# Fitting a nanobody to the exposed strands of a repressor domain protein

An exposed β-strand poses a particular chemical problem. Its backbone offers hydrogen bonds to any chain that lies in register with it, so specific recognition must also draw on the surrounding side chains. On this target, a repressor domain protein, these were a mixture of nonpolar, hydroxyl and charged groups. All structures and effects described here were computational predictions, and binding was never measured.

Target sequence: MTENNKTMVTVFESKDFGKVRTVDIDNKIYFCGSDVAKALGYSRPADAITSHCKGVCVLPTPSAGGVQKTKFISEGDVYRLIAHSKLPSAERFESWIFDEVLPTIHKTGSYIAAGSEKTMN

Starting nanobody sequence: EVQLVESGGGLVQPGGSLRLSCTASGMDFSDGPMGWYRQAPGNQRELAATISSGGSTNYADSVKGRFTISRDKNTVYLQMNSLKPEDTAVYYCHLIDEPNRFQYYIYWGQGTQVTVSS

Folding the sequences together gives this model.
Amino acid sequence: MTENNKTMVTVFESKDFGKVRTVDIDNKIYFCGSDVAKALGYSRPADAITSHCKGVCVLPTPSAGGVQKTKFISEGDVYRLIAHSKLPSAERFESWIFDEVLPTIHKTGSYIAAGSEKTMN
Amino acid sequence: EVQLVESGGGLVQPGGSLRLSCTASGMDFSDGPMGWYRQAPGNQRELAATISSGGSTNYADSVKGRFTISRDKNTVYLQMNSLKPEDTAVYYCHLIDEPNRFQYYIYWGQGTQVTVSS
Repeated sequence: MTENNKTMVTVFESKDFGKVRTVDIDNKIYFCGSDVAKALGYSRPADAITSHCKGVCVLPTPSAGGVQKTKFISEGDVYRLIAHSKLPSAERFESWIFDEVLPTIHKTGSYIAAGSEKTMN
Repeated sequence: EVQLVESGGGLVQPGGSLRLSCTASGMDFSDGPMGWYRQAPGNQRELAATISSGGSTNYADSVKGRFTISRDKNTVYLQMNSLKPEDTAVYYCHLIDEPNRFQYYIYWGQGTQVTVSS
């Protein structure tokens, strides 16, 4: 029995907020927690994730030294980080994520993923 | 289409050893880091060991000194020594393919069961 054997991570870039890595797992969108926390101005991203986030998925990601583990947080956790951010541009970050990034993932996932799912596993 | 096939799992007594292997097929494997995740029942996946295409390795603290990862082209190996009941898990091989700066893929094997039990 073959399960889904591929996870695609998509990187979105913003001049204002840097890179934010995203992934779709079982039709739920997750965001790289450190990317979001850094974009929102948290000085200690790992502490922000621990303090404010409820759901965390860990994935291997490429790094300069090879592979590292990276925490991905749910869409709701992004809202929790936004709500606690002191950065004045948090509202623009929210708009970028929800008006551009998520719709793009939804459209791209629909068109690109047609052959990768399901059916078999 | 990329496929990763793991082998070498099984039942072993505490203090014993196993050697896992994982062979990747369906792509040119001159590049891309590989490694092993493990998942015990009821737990999140834990990254156990990784190896870059250049041979750099990294290990979880829980396995340092006991596990050794190595690679020969499209095959990655995990030598597991001094096994403990806590090492009981399904071990998944993975390969990262980064074709461009906007996307990368994590390919997973189907997993091989390792059970450490007296």

Residues were numbered sequentially along each chain, without an antibody numbering scheme. In the starting design, the first running best, binder F102, Y104 and I106 in CDR3 and framework W108 formed backbone hydrogen bonds with target V11, V9, T7 and N5, respectively. Other binder side chains gathered around target P60, T61, P62 and V67. Every mutation was made in the binder, and each mutant was built from and compared with the running best.

## 1. S56->N

Binder S56, in CDR2, only grazed target G65. Changing it to asparagine was expected to make little difference. N56 remained just as peripheral, and the mutation was not kept.

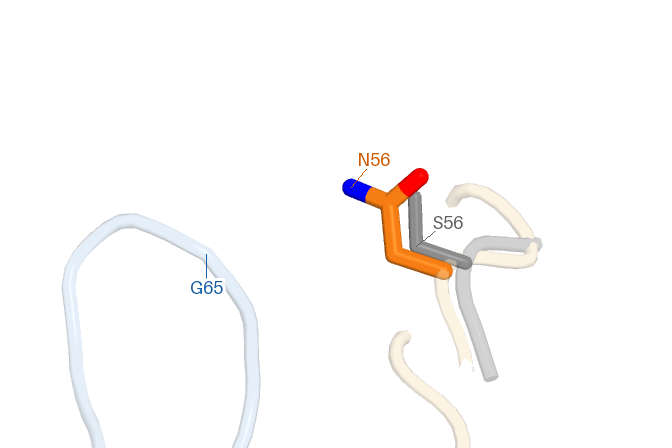
S56->N beside target G65, with the old side chain gray, the new one orange and the target blue. Throughout, dashed lines are the polar contacts of just the one model drawn; only those that persist from model to model count as bonds in the text.

## 2. H94->S, I96->F and Y105->M

In CDR3, H94 rested against target P60, I96 against target P60, T61, P62 and V67, and Y105 against target K6 and M8. Together, the mutations were expected neither to help nor to hurt, and were set aside. F96 and M105 kept their predecessors' partners, whereas S94 had no stable one. Binder W108 gained target K6, while binder P33 and I106 lost target G66 and L59, respectively. Gains and losses may have cancelled.

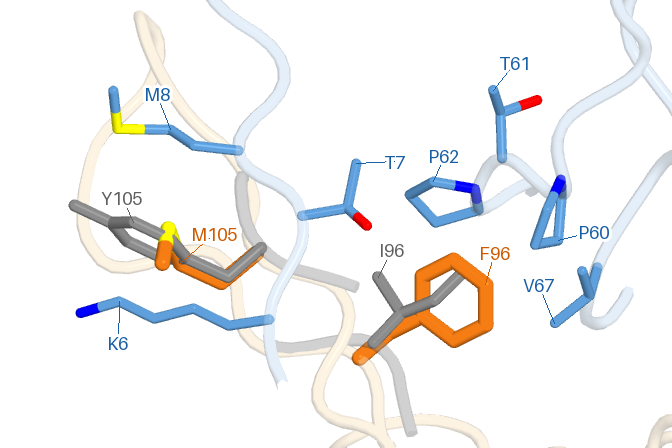
I96->F and Y105->M with target K6 to M8, P60 to P62 and V67.

## 3. S56->D, Y105->G and Y107->G

S56 lay at the edge of target G65, both tyrosines contacted target K6, and Y105 also reached target M8. This combination was expected to hurt badly and was discarded. The mutant could not be placed reliably on the target. The glycines plausibly removed packing and loosened the paired strand, although their effect was not separated from that of the aspartate.

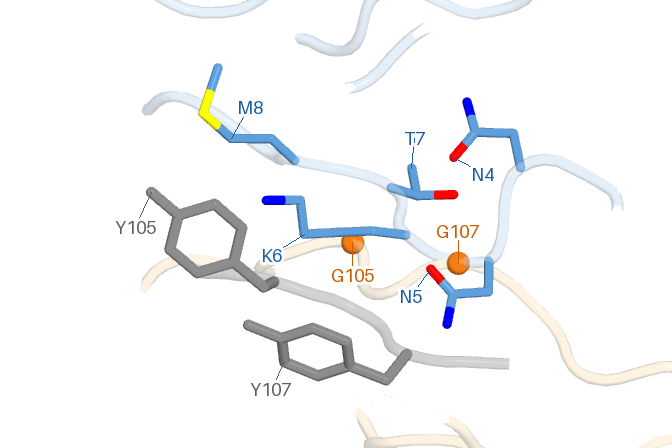
Y105->G and Y107->G laid onto the earlier pose, beside target N4 to M8.

## 4. S52->Q

S52, in CDR2, brushed target G65 and G66. No real change was expected from glutamine, so serine stayed. Q52 only skimmed target G66, and binder P33 lost its contact with that residue, suggesting that this glycine loop contributed little.

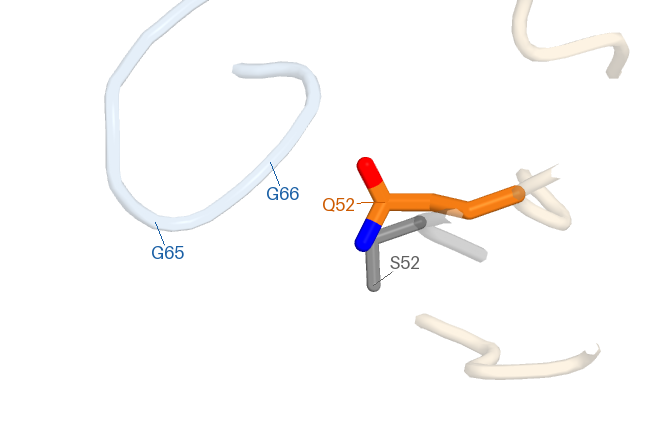
S52->Q near target G65 and G66.

## 5. D97->E

D97 belonged to CDR3 but had no consistent partner on the target. Lengthening it was expected to be neutral, and the running best stood. E97 kept the negative charge and likewise found nothing to engage.

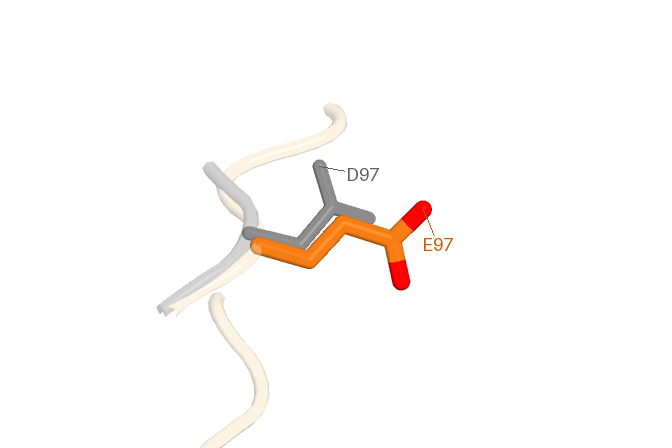
D97->E, with no target residue near enough to be drawn.

## 6. R101->P

R101, in CDR3, formed a salt bridge with target E13. Proline was expected to leave matters much as they were and was not adopted. P101 gave up the bridge and made only glancing contact with target V11. The ion pair may have been worth little, as is common where water competes for the charges.

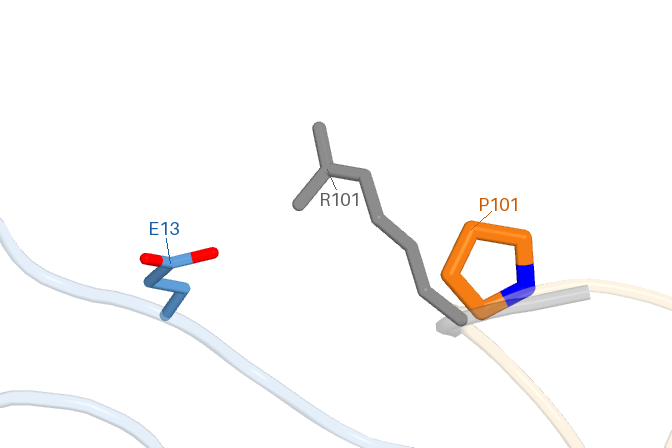
R101->P with target E13.

## 7. R101->K, Q103->L and Y107->D

R101 paired with target E13, Q103 lay loosely near target M8, V9, T10 and I112, and Y107 leaned on target K6. The mutations were expected to hurt severely and were dropped. No dependable arrangement of the complex emerged. Since position 101 had tolerated proline, suspicion fell more on L103 or the loss of the ring at 107, but neither was tested alone.

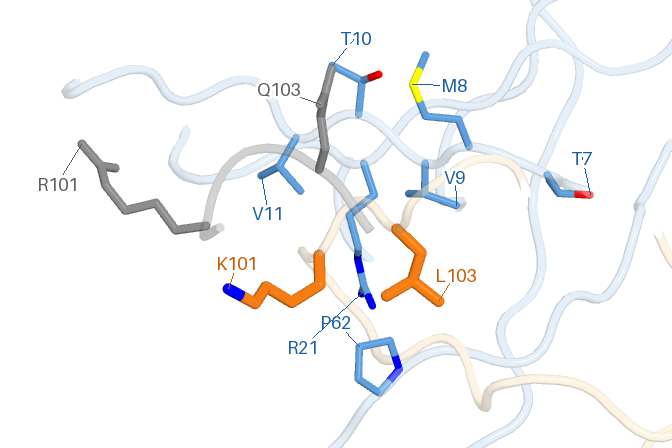
Q103->L and R101->K laid onto the earlier pose, near target T7 to V11, R21 and P62.

## 8. F102->H, Y104->F and I106->Y

These binder residues all paired with the target's backbone. Y104 also contacted target V9, T61 and P62, while I106 sat among target T7, L59 and P60. Replacing them was expected to hurt greatly, leaving the running best unchanged. The mutant's position was too uncertain to interpret. Tyrosine may have been too large for the space at 106, though the other mutations could also have contributed.

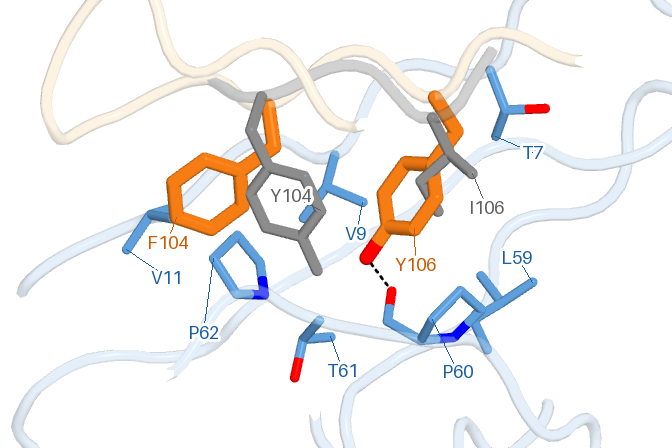
I106->Y and Y104->F with target T7, V9, V11 and L59 to P62.

## 9. Y107->H

Y107, at the end of CDR3, lay against target K6. Histidine was expected to serve about equally well and was not retained. H107 preserved the contact, and binder Q44 gained a hydrogen bond to the backbone of target V56. A smaller ring apparently sufficed as a surface for the lysine chain.

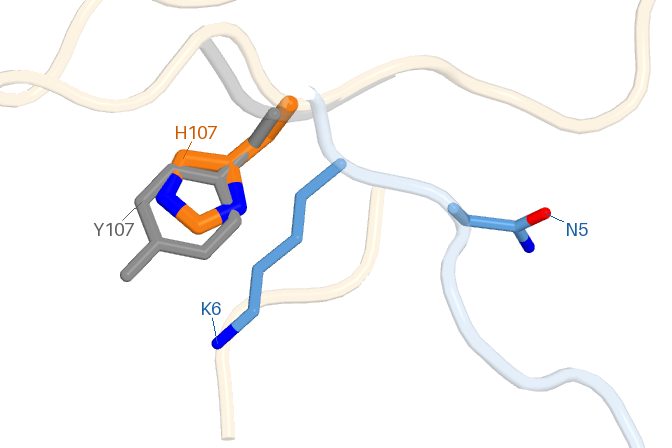
Y107->H beside target N5 and K6.

## 10. P33->D, Y104->R and I106->L

P33, in CDR1, touched target G66 and V67, while Y104 and I106 linked target V9 and T7 to the target's L59 to P62 segment. This set was expected to hurt a great deal and was rejected. With no trustworthy placement, the cause remained open. New charges beside nonpolar surface and altered branching at 106 were both plausible explanations.

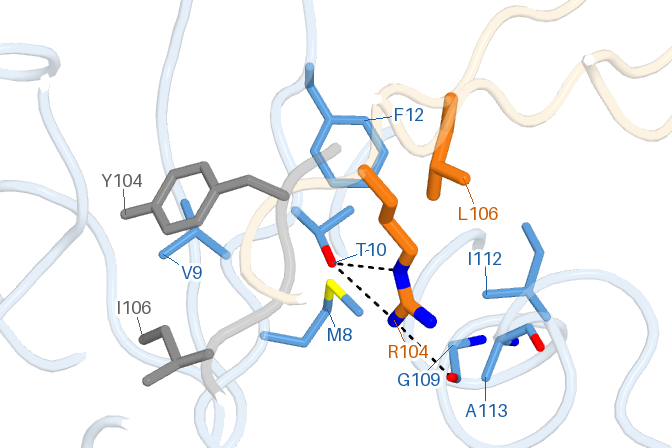
Y104->R and I106->L with target M8 to T10, F12, G109, I112 and A113.

## 11. Y104->S, Y105->N and Y107->W

Y104 covered target V9, T61 and P62, Y105 met target K6 and M8, and Y107 also met K6. Exchanging these tyrosines was expected to help, and the mutant became the running best with all three mutations.

S104 kept the backbone bond to target V9 and the contact with target P62, while N105 and W107 both lay against target K6. Binder Y37 gained a hydrogen bond to the backbone of target V58, and binder E98 and F102 reached target P62 and E13, respectively. Smaller side chains may have let CDR3 settle more favorably, or the broad indole may have suited the lysine. No single mutation could be credited.

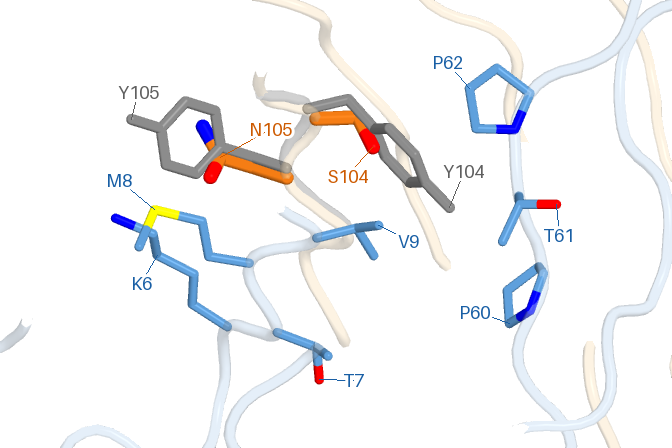
Y104->S and Y105->N with target K6 to V9 and P60 to P62.

## 12. E98->G, S104->Y and W107->Y

Binder E98 and S104 both touched target P62, and W107 touched target K6. Introducing glycine while restoring two tyrosines was expected to hurt, so the running best was kept.

G98 lost its contact. Y104 regained its former partners and added hydrogen bonds to target T61 and the backbone of target P60, but the nanobody shifted. The backbone bonds from binder F102 to target V11 and from binder V2 to target N5 disappeared, and F102 moved against target K19 and R21. Binder R101 left target E13 and approached the like charge of R21. Local gains thus seemed to come at the expense of the wider strand pairing.

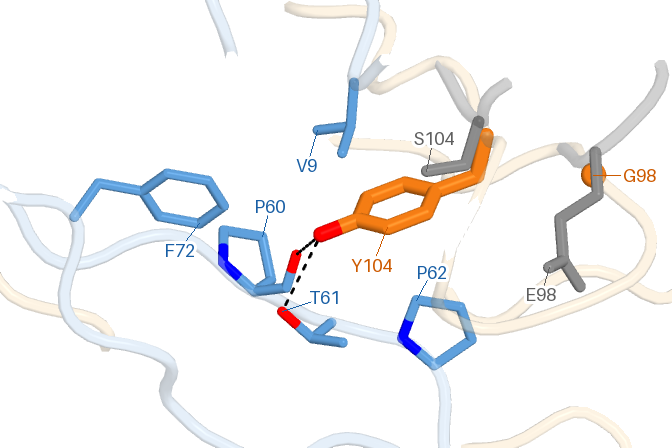
S104->Y and E98->G with target V9, P60 to P62 and F72.

## 13. P33->T, I96->Y and N105->D

P33 contacted target V67, I96 spanned target P60 to P62 and V67, and N105 adjoined target K6. These mutations were expected to hurt sharply, and none was carried forward. The complex could not be modelled with confidence. Phenylalanine had been tolerated at 96 in mutant 2, so burying the tyrosine hydroxyl was one possible cost, though the other mutations could not be excluded.

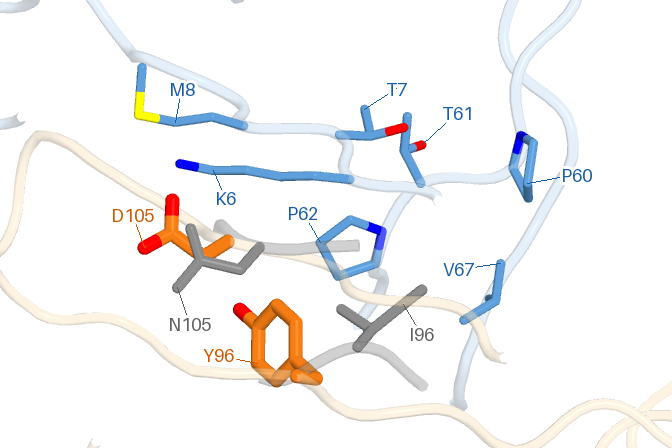
I96->Y and N105->D with target K6 to M8, P60 to P62 and V67.

## 14. S104->G

S104 bonded to the backbone of target V9 and touched target P62. Removing its side chain was expected to hurt, and serine was retained. G104 kept the backbone bond but lost the proline contact. That loss, or glycine's greater flexibility, probably accounted for the decline.

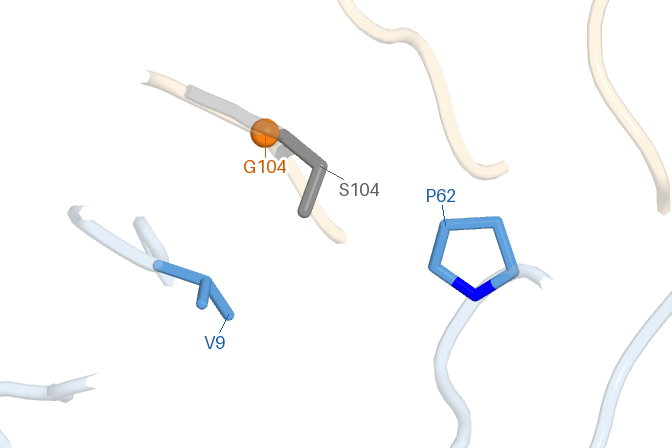
S104->G with target V9 and P62.

## 15. N105->W

N105 lay against target K6. Tryptophan here was expected to hurt and was not kept. W105 reached target M8 as well as K6, but binder V2 lost its backbone hydrogen bond to target N5. The bulky ring may have disturbed the neighboring fit by more than its added contact repaid.

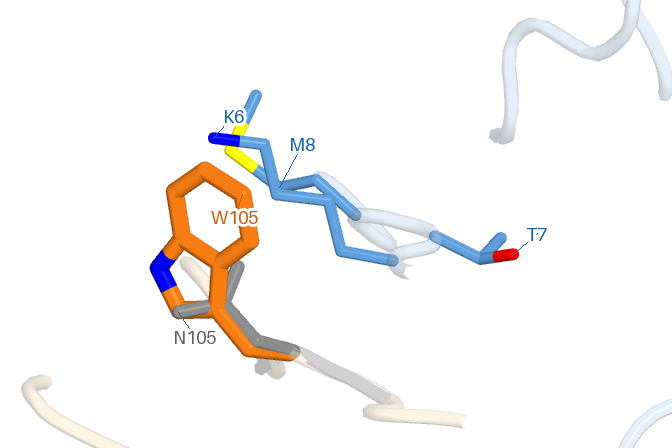
N105->W beside target K6, T7 and M8.

## 16. H94->F

H94, at the base of CDR3, contacted target P60. Phenylalanine was expected to help, and this mutant became the running best. F94 reached target V67 as well as P60, and binder W108 gained contact with target M1. A nonpolar ring probably matched the proline and valine better than the polar imidazole had. Serine had been tolerated here in mutant 2, but alongside F96, which may have compensated.

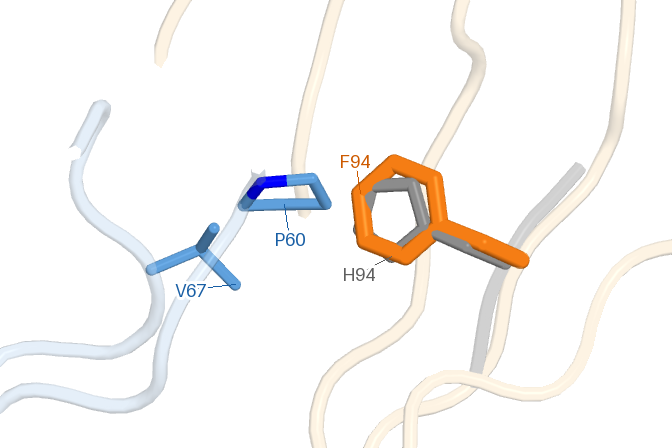
H94->F with target P60 and V67.

## The final design and what the predictions favored

The best design overall carried H94->F, Y104->S, Y105->N and Y107->W. It was predicted to be far better than the starting nanobody, although its interface was modelled with only moderate confidence.

Final sequence: EVQLVESGGGLVQPGGSLRLSCTASGMDFSDGPMGWYRQAPGNQRELAATISSGGSTNYADSVKGRFTISRDKNTVYLQMNSLKPEDTAVYYCFLIDEPNRFQSNIWWGQGTQVTVSS

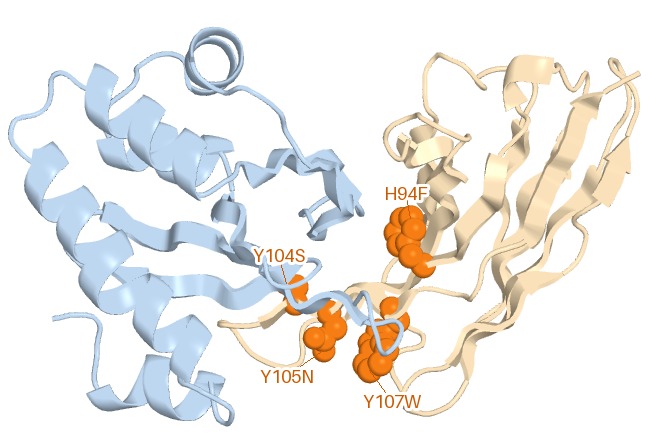
The final complex, with the target pale blue, the binder pale orange and the side chains that differ from the start as orange spheres.

The predictions favored a binder that paired with the target's N5 to V11 backbone through positions 102, 104, 106 and 108, and covered the patch around target P60, P62 and V67 with nonpolar side chains. Binder F94, I96 and I106 supplied that cover, supported by P33, Y37, T50 and W108. Only phenylalanine at 94 was shown to improve the prediction on its own.

Along the binder's paired strand, the favored combination was small polar residues at 104 and 105 with an aromatic ring at 107 against target K6. Binder positions 52, 56, 97 and 101 were indifferent to the single mutations tried. The predictions argued directly against glycine at 104 and tryptophan at 105. They also suggested caution over removing the ring at 107, placing tyrosine at 96, or replacing P33 or I106, although these were tested only in combination with other mutations.